The target is a putative NAD(P)H nitroreductase from Chromatiales: MNLIEFLIQRQSTPAKYLIEPAPSHEELKQLMAAAESAPDHGALKPWRFLVISGSARYALGELFVQALLQRAPHTEPDLLERERERALRAPMLVAAIARLDHAHQKVPATEQFIAAAIATHQLMLAANHLGYGTIWLTGSRVYDRQVMSRLGLAPEEELIGLINIGTVAPTAPSKQPQRRKSDVTYWTGE

The starting design is an 88-residue minibinder: GRSWREILADFVDNLDEMPGIDIEVWGRAEKILKSSGSSREFFRNLFEEFKDDDRILSSIIAGLDKMPFFEDAFPEPVREFRELVERR

This is the structural model for those sequences.
């Protein structure tokens, strides 16, 4: 498969279809190396990654439930269990973290976020190339400062996503998603 | 064969991985599935529940685009849903 075809065919795999094995330690090194070539104004490297796998996923699930109870104290038990289960679907989660310097004289925080997102996407592309499925998940649990703090993020750091990674289960749907075409126009200089 | 409810349970199960679908929104969609009598009724009820929230409707449409199996399984209910979202 050539590179253009690989990029065109890229799709997310729902976390319920991500199973063992997760990337090996050596494969993780390759994923991190791919992230390091991200375009990065000022060479700030405004990102870091936190790998969560194995038994640590159970602690993450409990963290999600506790954060949800703080946001919504009367949440029904079935929904609490669903929140806990989200941490356990894939065999590995990688927390993508933007390390922001809001006081930077030249590089605005927006460009720092963009660099962190590109680094994260390069990690996902490398994982796909090695044969793993991935999905970049966000939501209320990712935007929750309590979750960020409990994961060890500093106040200036932002959790920008939880990248779920694993082997694609044989039961995963194989049909390509329908895609809306990009809006492309040509500026004539006027 | 799988029933319409079993198939749409997978659709609802996957919705909580779409942007803008928090656990409360997911819970409302799941309750709609349980209380609906058909796939057509499910999609009509889904529209009625969320018709005033553009972000949620857009996320549901994105889910249908991302997982075309569900539209293939329920072509008329999904087409009707898309038309309702477009016209609101």
């Amino acid at each position: 498969m050539n590179l253009i075809e690989f990029l065109i065919q890229r799709q997310s795999t729902p976390a319920k279809y991500l199973i063992e094995p997760a990337p090996s330690h050596e494969e993780l090194k390759q994923l991190m190396a791919a992230a390091e070539s991200a375009p990065d104004h000022g060479a700030l490297k405004p990102w870091r990654f936190l790998v969560i796998s194995g038994s640590a996923r159970y602690a993450l699930g409990e963290l999600f439930v506790q954060a949800l109870l703080q946001r919504a104290p009367h949440t029904e038990p079935d929904l609490l269990e669903r929140e806990r289960e989200r941490a356990l679907r894939a065999p590995m989660l990688v927390a993508a973290i933007a390390r922001l310097d809001h006081a930077h004289q030249k590089v605005p925080a927006t460009e720092q976020f963009i660099a962190a997102a590109i680094a994260t996407h390069q990690l996902m592309l490398a994982a796909n190339h090695l044969g793993y499925g991935t999905i970049w998940l966000t939501g209320s649990r990712v935007y929750d400062r309590q979750v960020m703090s409990r994961l060890g993020l500093a106040p200036e750091e932002e959790l920008i996503g939880l990248i779920n990674i694993g082997t694609v289960a044989p039961t995963a749907p194989s049909k390509q998603p329908q895609r809306r075409k990009s809006d492309v126009t040509y500026w004539t200089g006027e | 064969g799988r029933s319409w409810r079993e198939i749409l349970a997978d659709f609802v199960d996957n919705l909580d991985e779409m942007p803008g679908i928090d656990i409360e929104v997911w819970g409302r969609a799941e309750k709609i599935l349980k209380s609906s009598g058909s796939s057509r009724e499910f999609f009509r009820n889904l529209f009625e529940e969320f018709k005033d929230d553009d972000r949620i409707l857009s996320s549901i449409i994105a889910g249908l685009d991302k997982m075309p199996f569900f539209e293939d399984a329920f072509p008329e209910p999904v087409r009707e849903f898309r038309e309702l979202v477009e016209r609101r």

The site is rich in positive charge. Binder D10 and D13 form salt bridges with target K16, while binder D13, D16 and E17 engage an arginine cluster on the target: R82, R86 and R89. Beside it, binder I23 and W26 cover a greasy patch around target L79. Further along, binder D65, P68 and D72 meet the target loop running from K175 to Q178.

All structures and binding effects here are computed, not measured.

## Round 1: D16->H, I23->V

With D16->H and I23->V, the binder is predicted to bind less strongly. Binder D16 pairs with all three target arginines, which a mostly neutral histidine is unlikely to match. Valine shortens the side chain lying against target L68, L79 and R82. The variant cannot be placed reliably, so either mutation could be responsible. The start remains the working design.

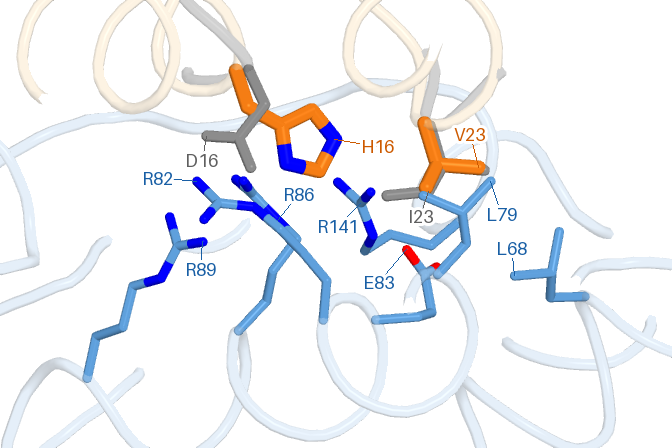
D16->H and I23->V overlaid on the earlier pose near target L79, R82, R86 and R89, with old side chains gray, new ones orange and target residues blue. Each close-up shows one of several predicted models, with close polar atoms joined by dashes; the text follows the consensus of the predictions, so the two can differ.

## Round 2: N14->L, F69->I, D72->E

N14->L, F69->I and D72->E — predicted call: better. In the binder's first helix, L14 keeps the contact with target P14 and adds K16, whose long carbon chain may suit leucine. Binder E72 retains the salt bridge to target K175 and also rests against it, as binder P68 loses that contact. Position 69 makes no lasting contact either way. All three mutations carry forward.

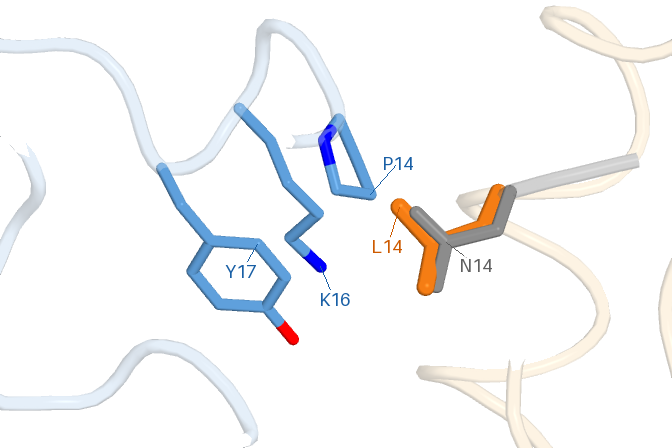
N14->L beside target P14, K16 and Y17.

## Round 3: L14->Q, W26->D, K31->Y

Relative to the working design, L14->Q, W26->D and K31->Y make a far poorer predicted binder. In the binder's second helix, W26 lies against target L79 and R82, and K31 pairs with target E76. No dependable pose emerges, but removing a broad ring and a positive charge while making position 14 polar plausibly weakens several contacts at once.

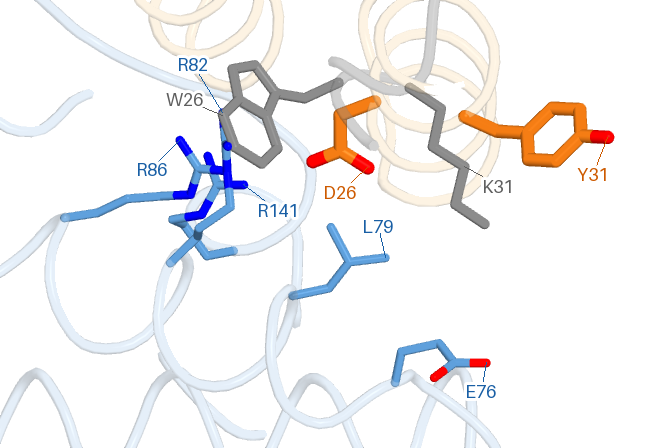
W26->D and K31->Y near target E76, L79 and R82.

## Round 4: E17->L, K66->F, E72->D

In terms of predicted binding, E17->L, K66->F and E72->D leave the binder far inferior to the working design. Binder E17, in a loop, nestles against target P14, A15 and L137, hydrogen-bonds to the A15 backbone and pairs with R89. Leucine can make neither polar interaction. That makes it the main suspect, although there is no trustworthy structure to check.

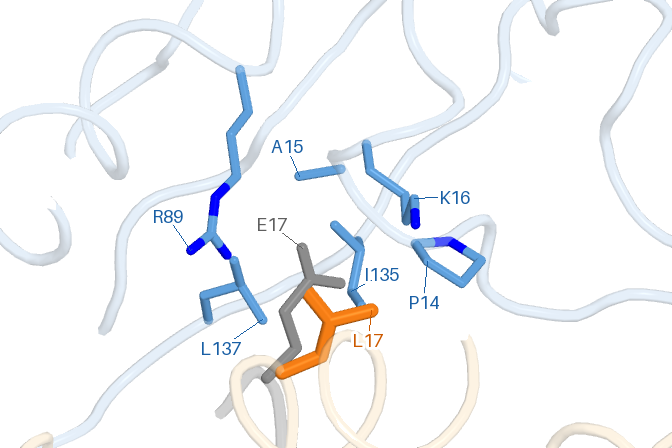
E17->L overlaid on the earlier pose near target P14, A15, R89 and L137.

## Round 5: D16->A, E17->D, I23->S

Summary for D16->A, E17->D and I23->S: a large predicted setback. Alanine removes a charge facing the target's arginines, aspartate shortens the reach toward target A15 and R89, and serine offers the target's leucines little to pack against. With the pose uncertain, these possible costs cannot be separated.

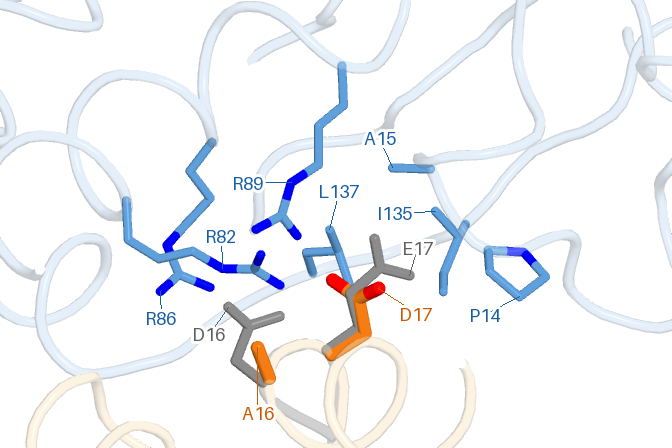
E17->D and D16->A overlaid on the earlier pose near target A15, R82, R86 and R89.

## Round 6: D13->E, I23->G

The D13->E, I23->G variant is predicted to bind far worse, and finds no convincing pose. Glutamate preserves the charge that binder D13 presents to target K16 and R82. Glycine strips away the side chain facing target L68 and L79 and can loosen a helix, so it seems the likelier cause.

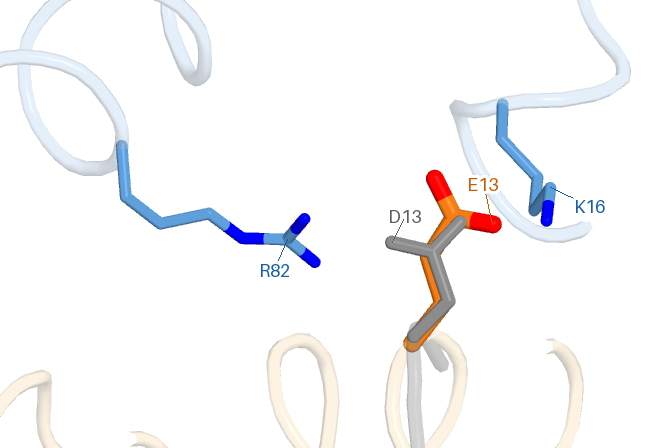
D13->E overlaid on the earlier pose beside target K16 and R82.

## Round 7: I23->R, W26->Y

If the binder takes I23->R and W26->Y, it is expected to bind much less strongly. Both original residues press against target L79 and R82. Arginine would bring positive charge into a greasy spot beside another arginine, and tyrosine offers a smaller ring. Either could hurt, though the modelled complex is too uncertain to show how.

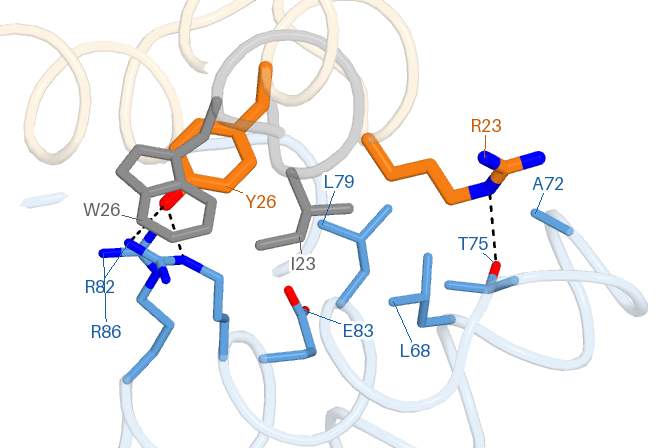
I23->R and W26->Y near target L68, L79 and R82.

## Round 8: E17->I, I23->A, P68->I

E17->I, I23->A and P68->I — predicted call: far worse. Isoleucine at binder position 17 cannot form a salt bridge with target R89, alanine offers less surface to the leucine patch, and the proline resting on target P177 is gone. These are inferences from the old contacts, since the new ones are unresolved.

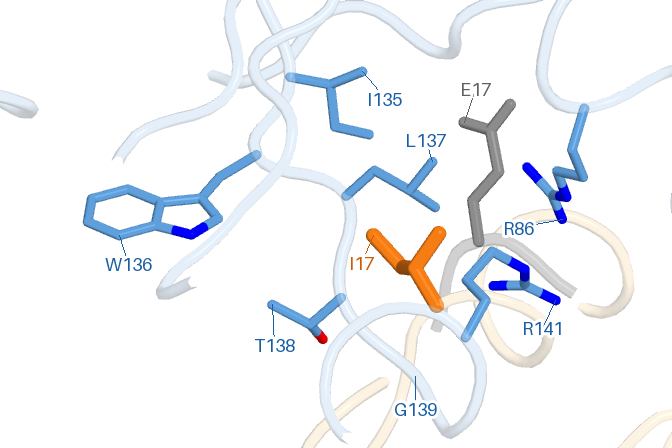
E17->I near target R86, I135, L137 and R141.

## Round 9: E17->N, W26->Y

Compared with the working design, E17->N and W26->Y give a much poorer predicted binder, again without a reliable pose. Asparagine is neutral and shorter than glutamate, so it probably cannot link target A15 and R89. Tyrosine may also cover target L79 less fully. The round 2 design still stands.

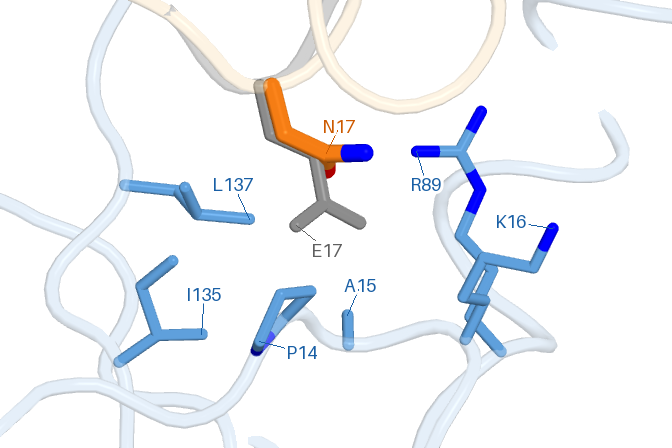
E17->N overlaid on the earlier pose near target A15, R89 and L137.

## Round 10: D10->E, K66->L

For binding the target, D10->E and K66->L are predicted to be superior to the working design. In the binder's fourth helix, K66 only grazes target P177, whereas L66 settles against S12 and P14. Binder M67 gains packing with target P14 and Y17, and binder E17 adds a hydrogen bond to the target's K16 backbone. These gains may outweigh the salt bridge to K16 lost at binder position 10. Both mutations are kept.

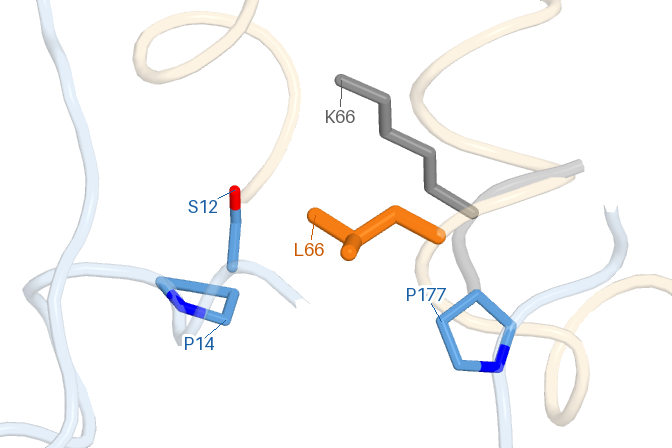
K66->L beside target S12, P14 and P177.

## Round 11: D16->G, I23->V

Summary for D16->G and I23->V: a computed setback. Binder G16 gives up the salt bridges to the arginine cluster, making only a backbone hydrogen bond to target R141. Binder V23 still reaches target L68 and L79, but not R82. The binder shifts, and its L14 leaves target P14, suggesting that one or both mutated positions help seat the wider interface.

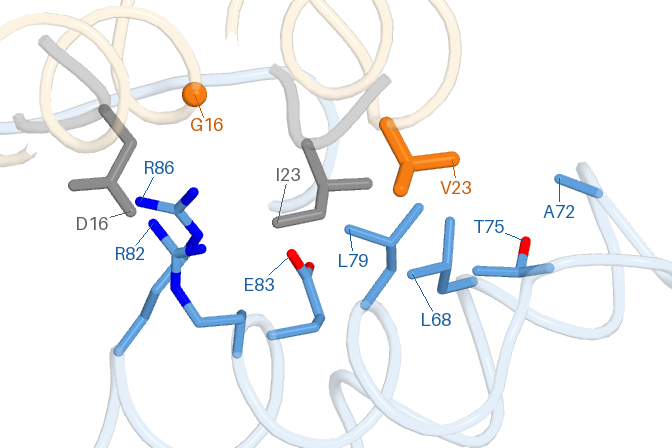
I23->V and D16->G near target L68, L79, R82 and R86.

## Round 12: D13->E, L66->F

The D13->E, L66->F variant is predicted to bind about as well. Binder F66 keeps target S12 and P14 and extends to I135 and P177. Binder E13, despite its unchanged charge, loses the salt bridges to target K16 and R82. Gain and loss may cancel, and neither mutation is adopted.

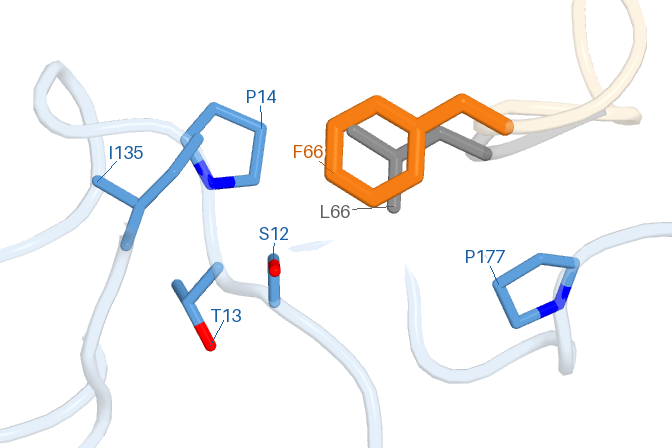
L66->F near target S12, P14, I135 and P177.

## Round 13: L66->F, E72->D

With L66->F and E72->D, the binder is expected to bind more strongly. The new ring adds target I135 to the contacts with S12 and P14, while binder D72 preserves the salt bridge to target K175. Binder D13 stays in place this time, which may explain the difference from round 12, although position 72 differs too. Both mutations enter the working design.

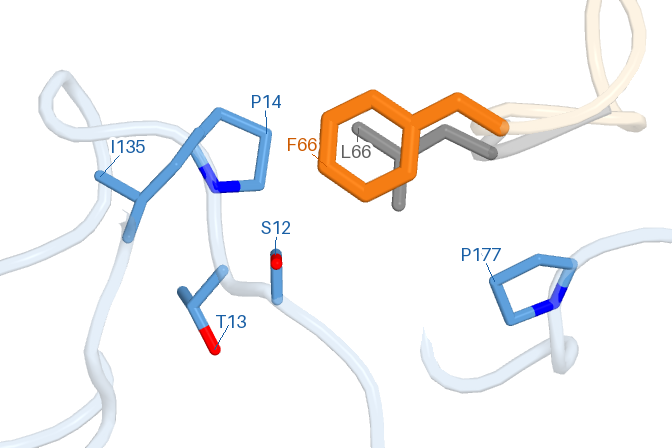
L66->F among target S12, T13, P14 and I135.

## Round 14: D22->P, D65->P, R82->G

D22->P, D65->P and R82->G, all on the binder — predicted call: far worse. P22 loses a hydrogen bond to target S140. P65, lacking both a backbone NH and a charge, loses the backbone bond with target Q178 and a salt bridge with R180. Replacing the binder's own R82 removes a like charge near target R180, but glycine may weaken that helix. The pose shifts as well.

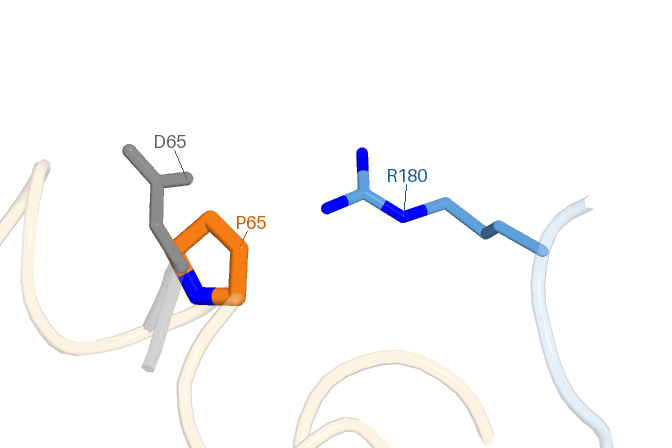
D65->P near target R180, with the old binder overlaid on the new pose.

## Round 15: F66->N, I69->V, E71->R

Relative to the working design, F66->N, I69->V and E71->R make a better predicted binder. N66 trades packing around target P14 for hydrogen bonds with the target backbone at Q176 and Q178. Binder V69 keeps the contact with target P173, and R71 only brushes the loop. As the pose shifts, binder E10 and L14 both engage target Y17. The gain may reflect this overall reseating, and all three mutations carry forward.

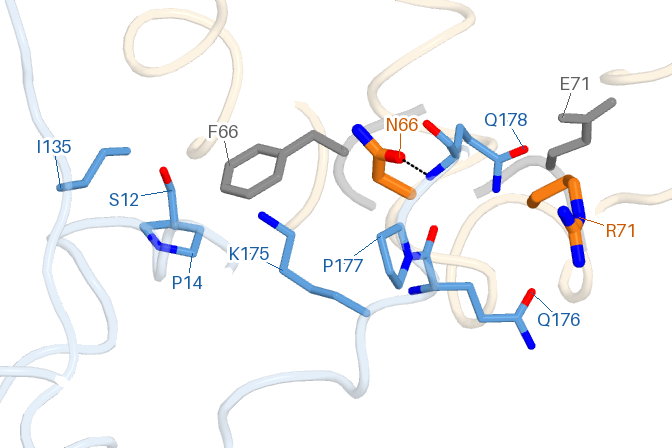
F66->N and E71->R near target P14, Q176 and Q178.

## Round 16: N66->L, F70->W

In terms of modelled binding, N66->L and F70->W leave the binder far inferior. L66 returns to target P14 at the cost of the hydrogen bonds to Q176 and Q178, and binder E10 and L14 lose interactions with target Y17. The bulky binder W70 finds no stable contact and may share the blame, since leucine is accommodated in round 10.

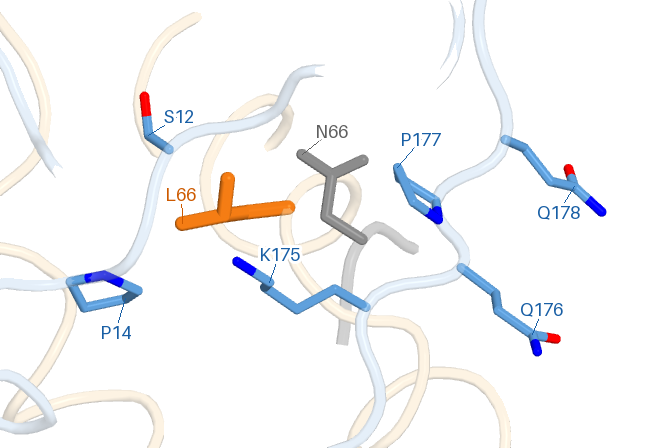
N66->L near target P14, Q176 and Q178.

## Round 17: I23->H, D65->E

Summary for I23->H and D65->E: a large predicted setback. Binder I23 now lies against target L79, R82 and E83, whereas the more polar histidine meets only L68. Binder E65 still touches target Q178 but loses its backbone hydrogen bond there. Both ends of the interface appear to suffer.

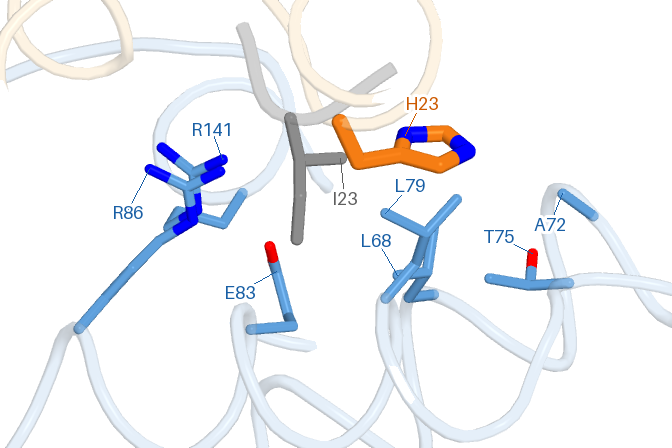
I23->H near target L68, L79 and E83.

## Round 18: D13->E, E17->L, N66->F

The D13->E, E17->L, N66->F variant is predicted to bind far worse. The mutations lengthen the acid serving target K16 and R82, remove the one serving R89, and replace the amide bonded to the target's Q178 backbone. No reliable pose results, so damage to this polar network is only an inference.

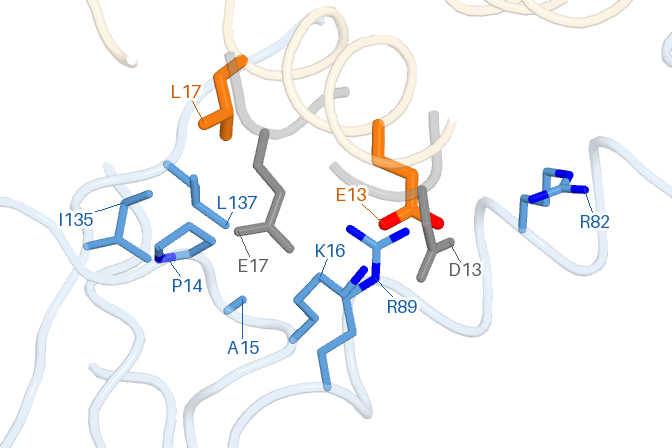
E17->L and D13->E near target A15, K16, R82 and R89.

## The final design

The best design comes from round 15 and is predicted to bind far better than the start, with a confidently modelled interface. Its net mutations are D10->E, N14->L, K66->N, F69->V and E71->R.

Its sequence is: GRSWREILAEFVDLLDEMPGIDIEVWGRAEKILKSSGSSREFFRNLFEEFKDDDRILSSIIAGLDNMPVFRDAFPEPVREFRELVERR

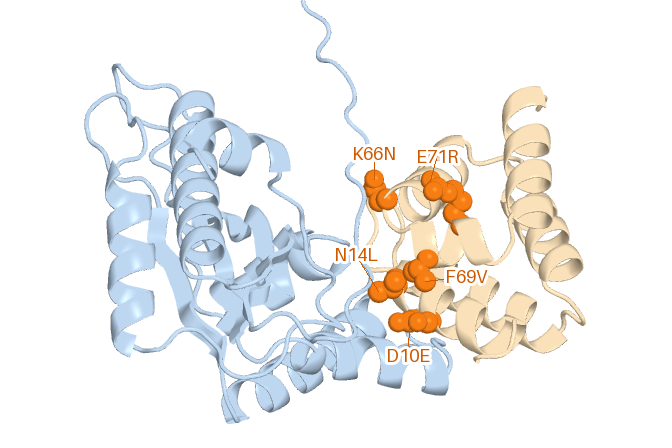
The final complex, with the target pale blue, the binder pale orange and side chains that differ from the start as orange spheres.

## What this target wants

The predictions favor an acidic binder surface with side chains of particular lengths: D13 for target K16 and R82, D16 for the arginine cluster, and E17 to span target R89 and the A15 backbone. Around it they favor hydrophobic packing, with binder I23 and W26 on target L79 and R82, and binder L14 on target P14, K16 and Y17.

Along the target's Q176 to Q178 loop, they favor hydrogen bonds from binder D65 and N66. Leucine or phenylalanine at 66 can pack against target P14 instead, but the best design uses asparagine.

Because mutations come in groups, individual blame stays tentative. Still, every variant altering binder D16, E17, I23, W26 or D65 is predicted to bind worse. The computed results argue against neutralizing those acids, shrinking or adding polarity to positions 23 and 26, and placing proline where the backbone bonds to the target.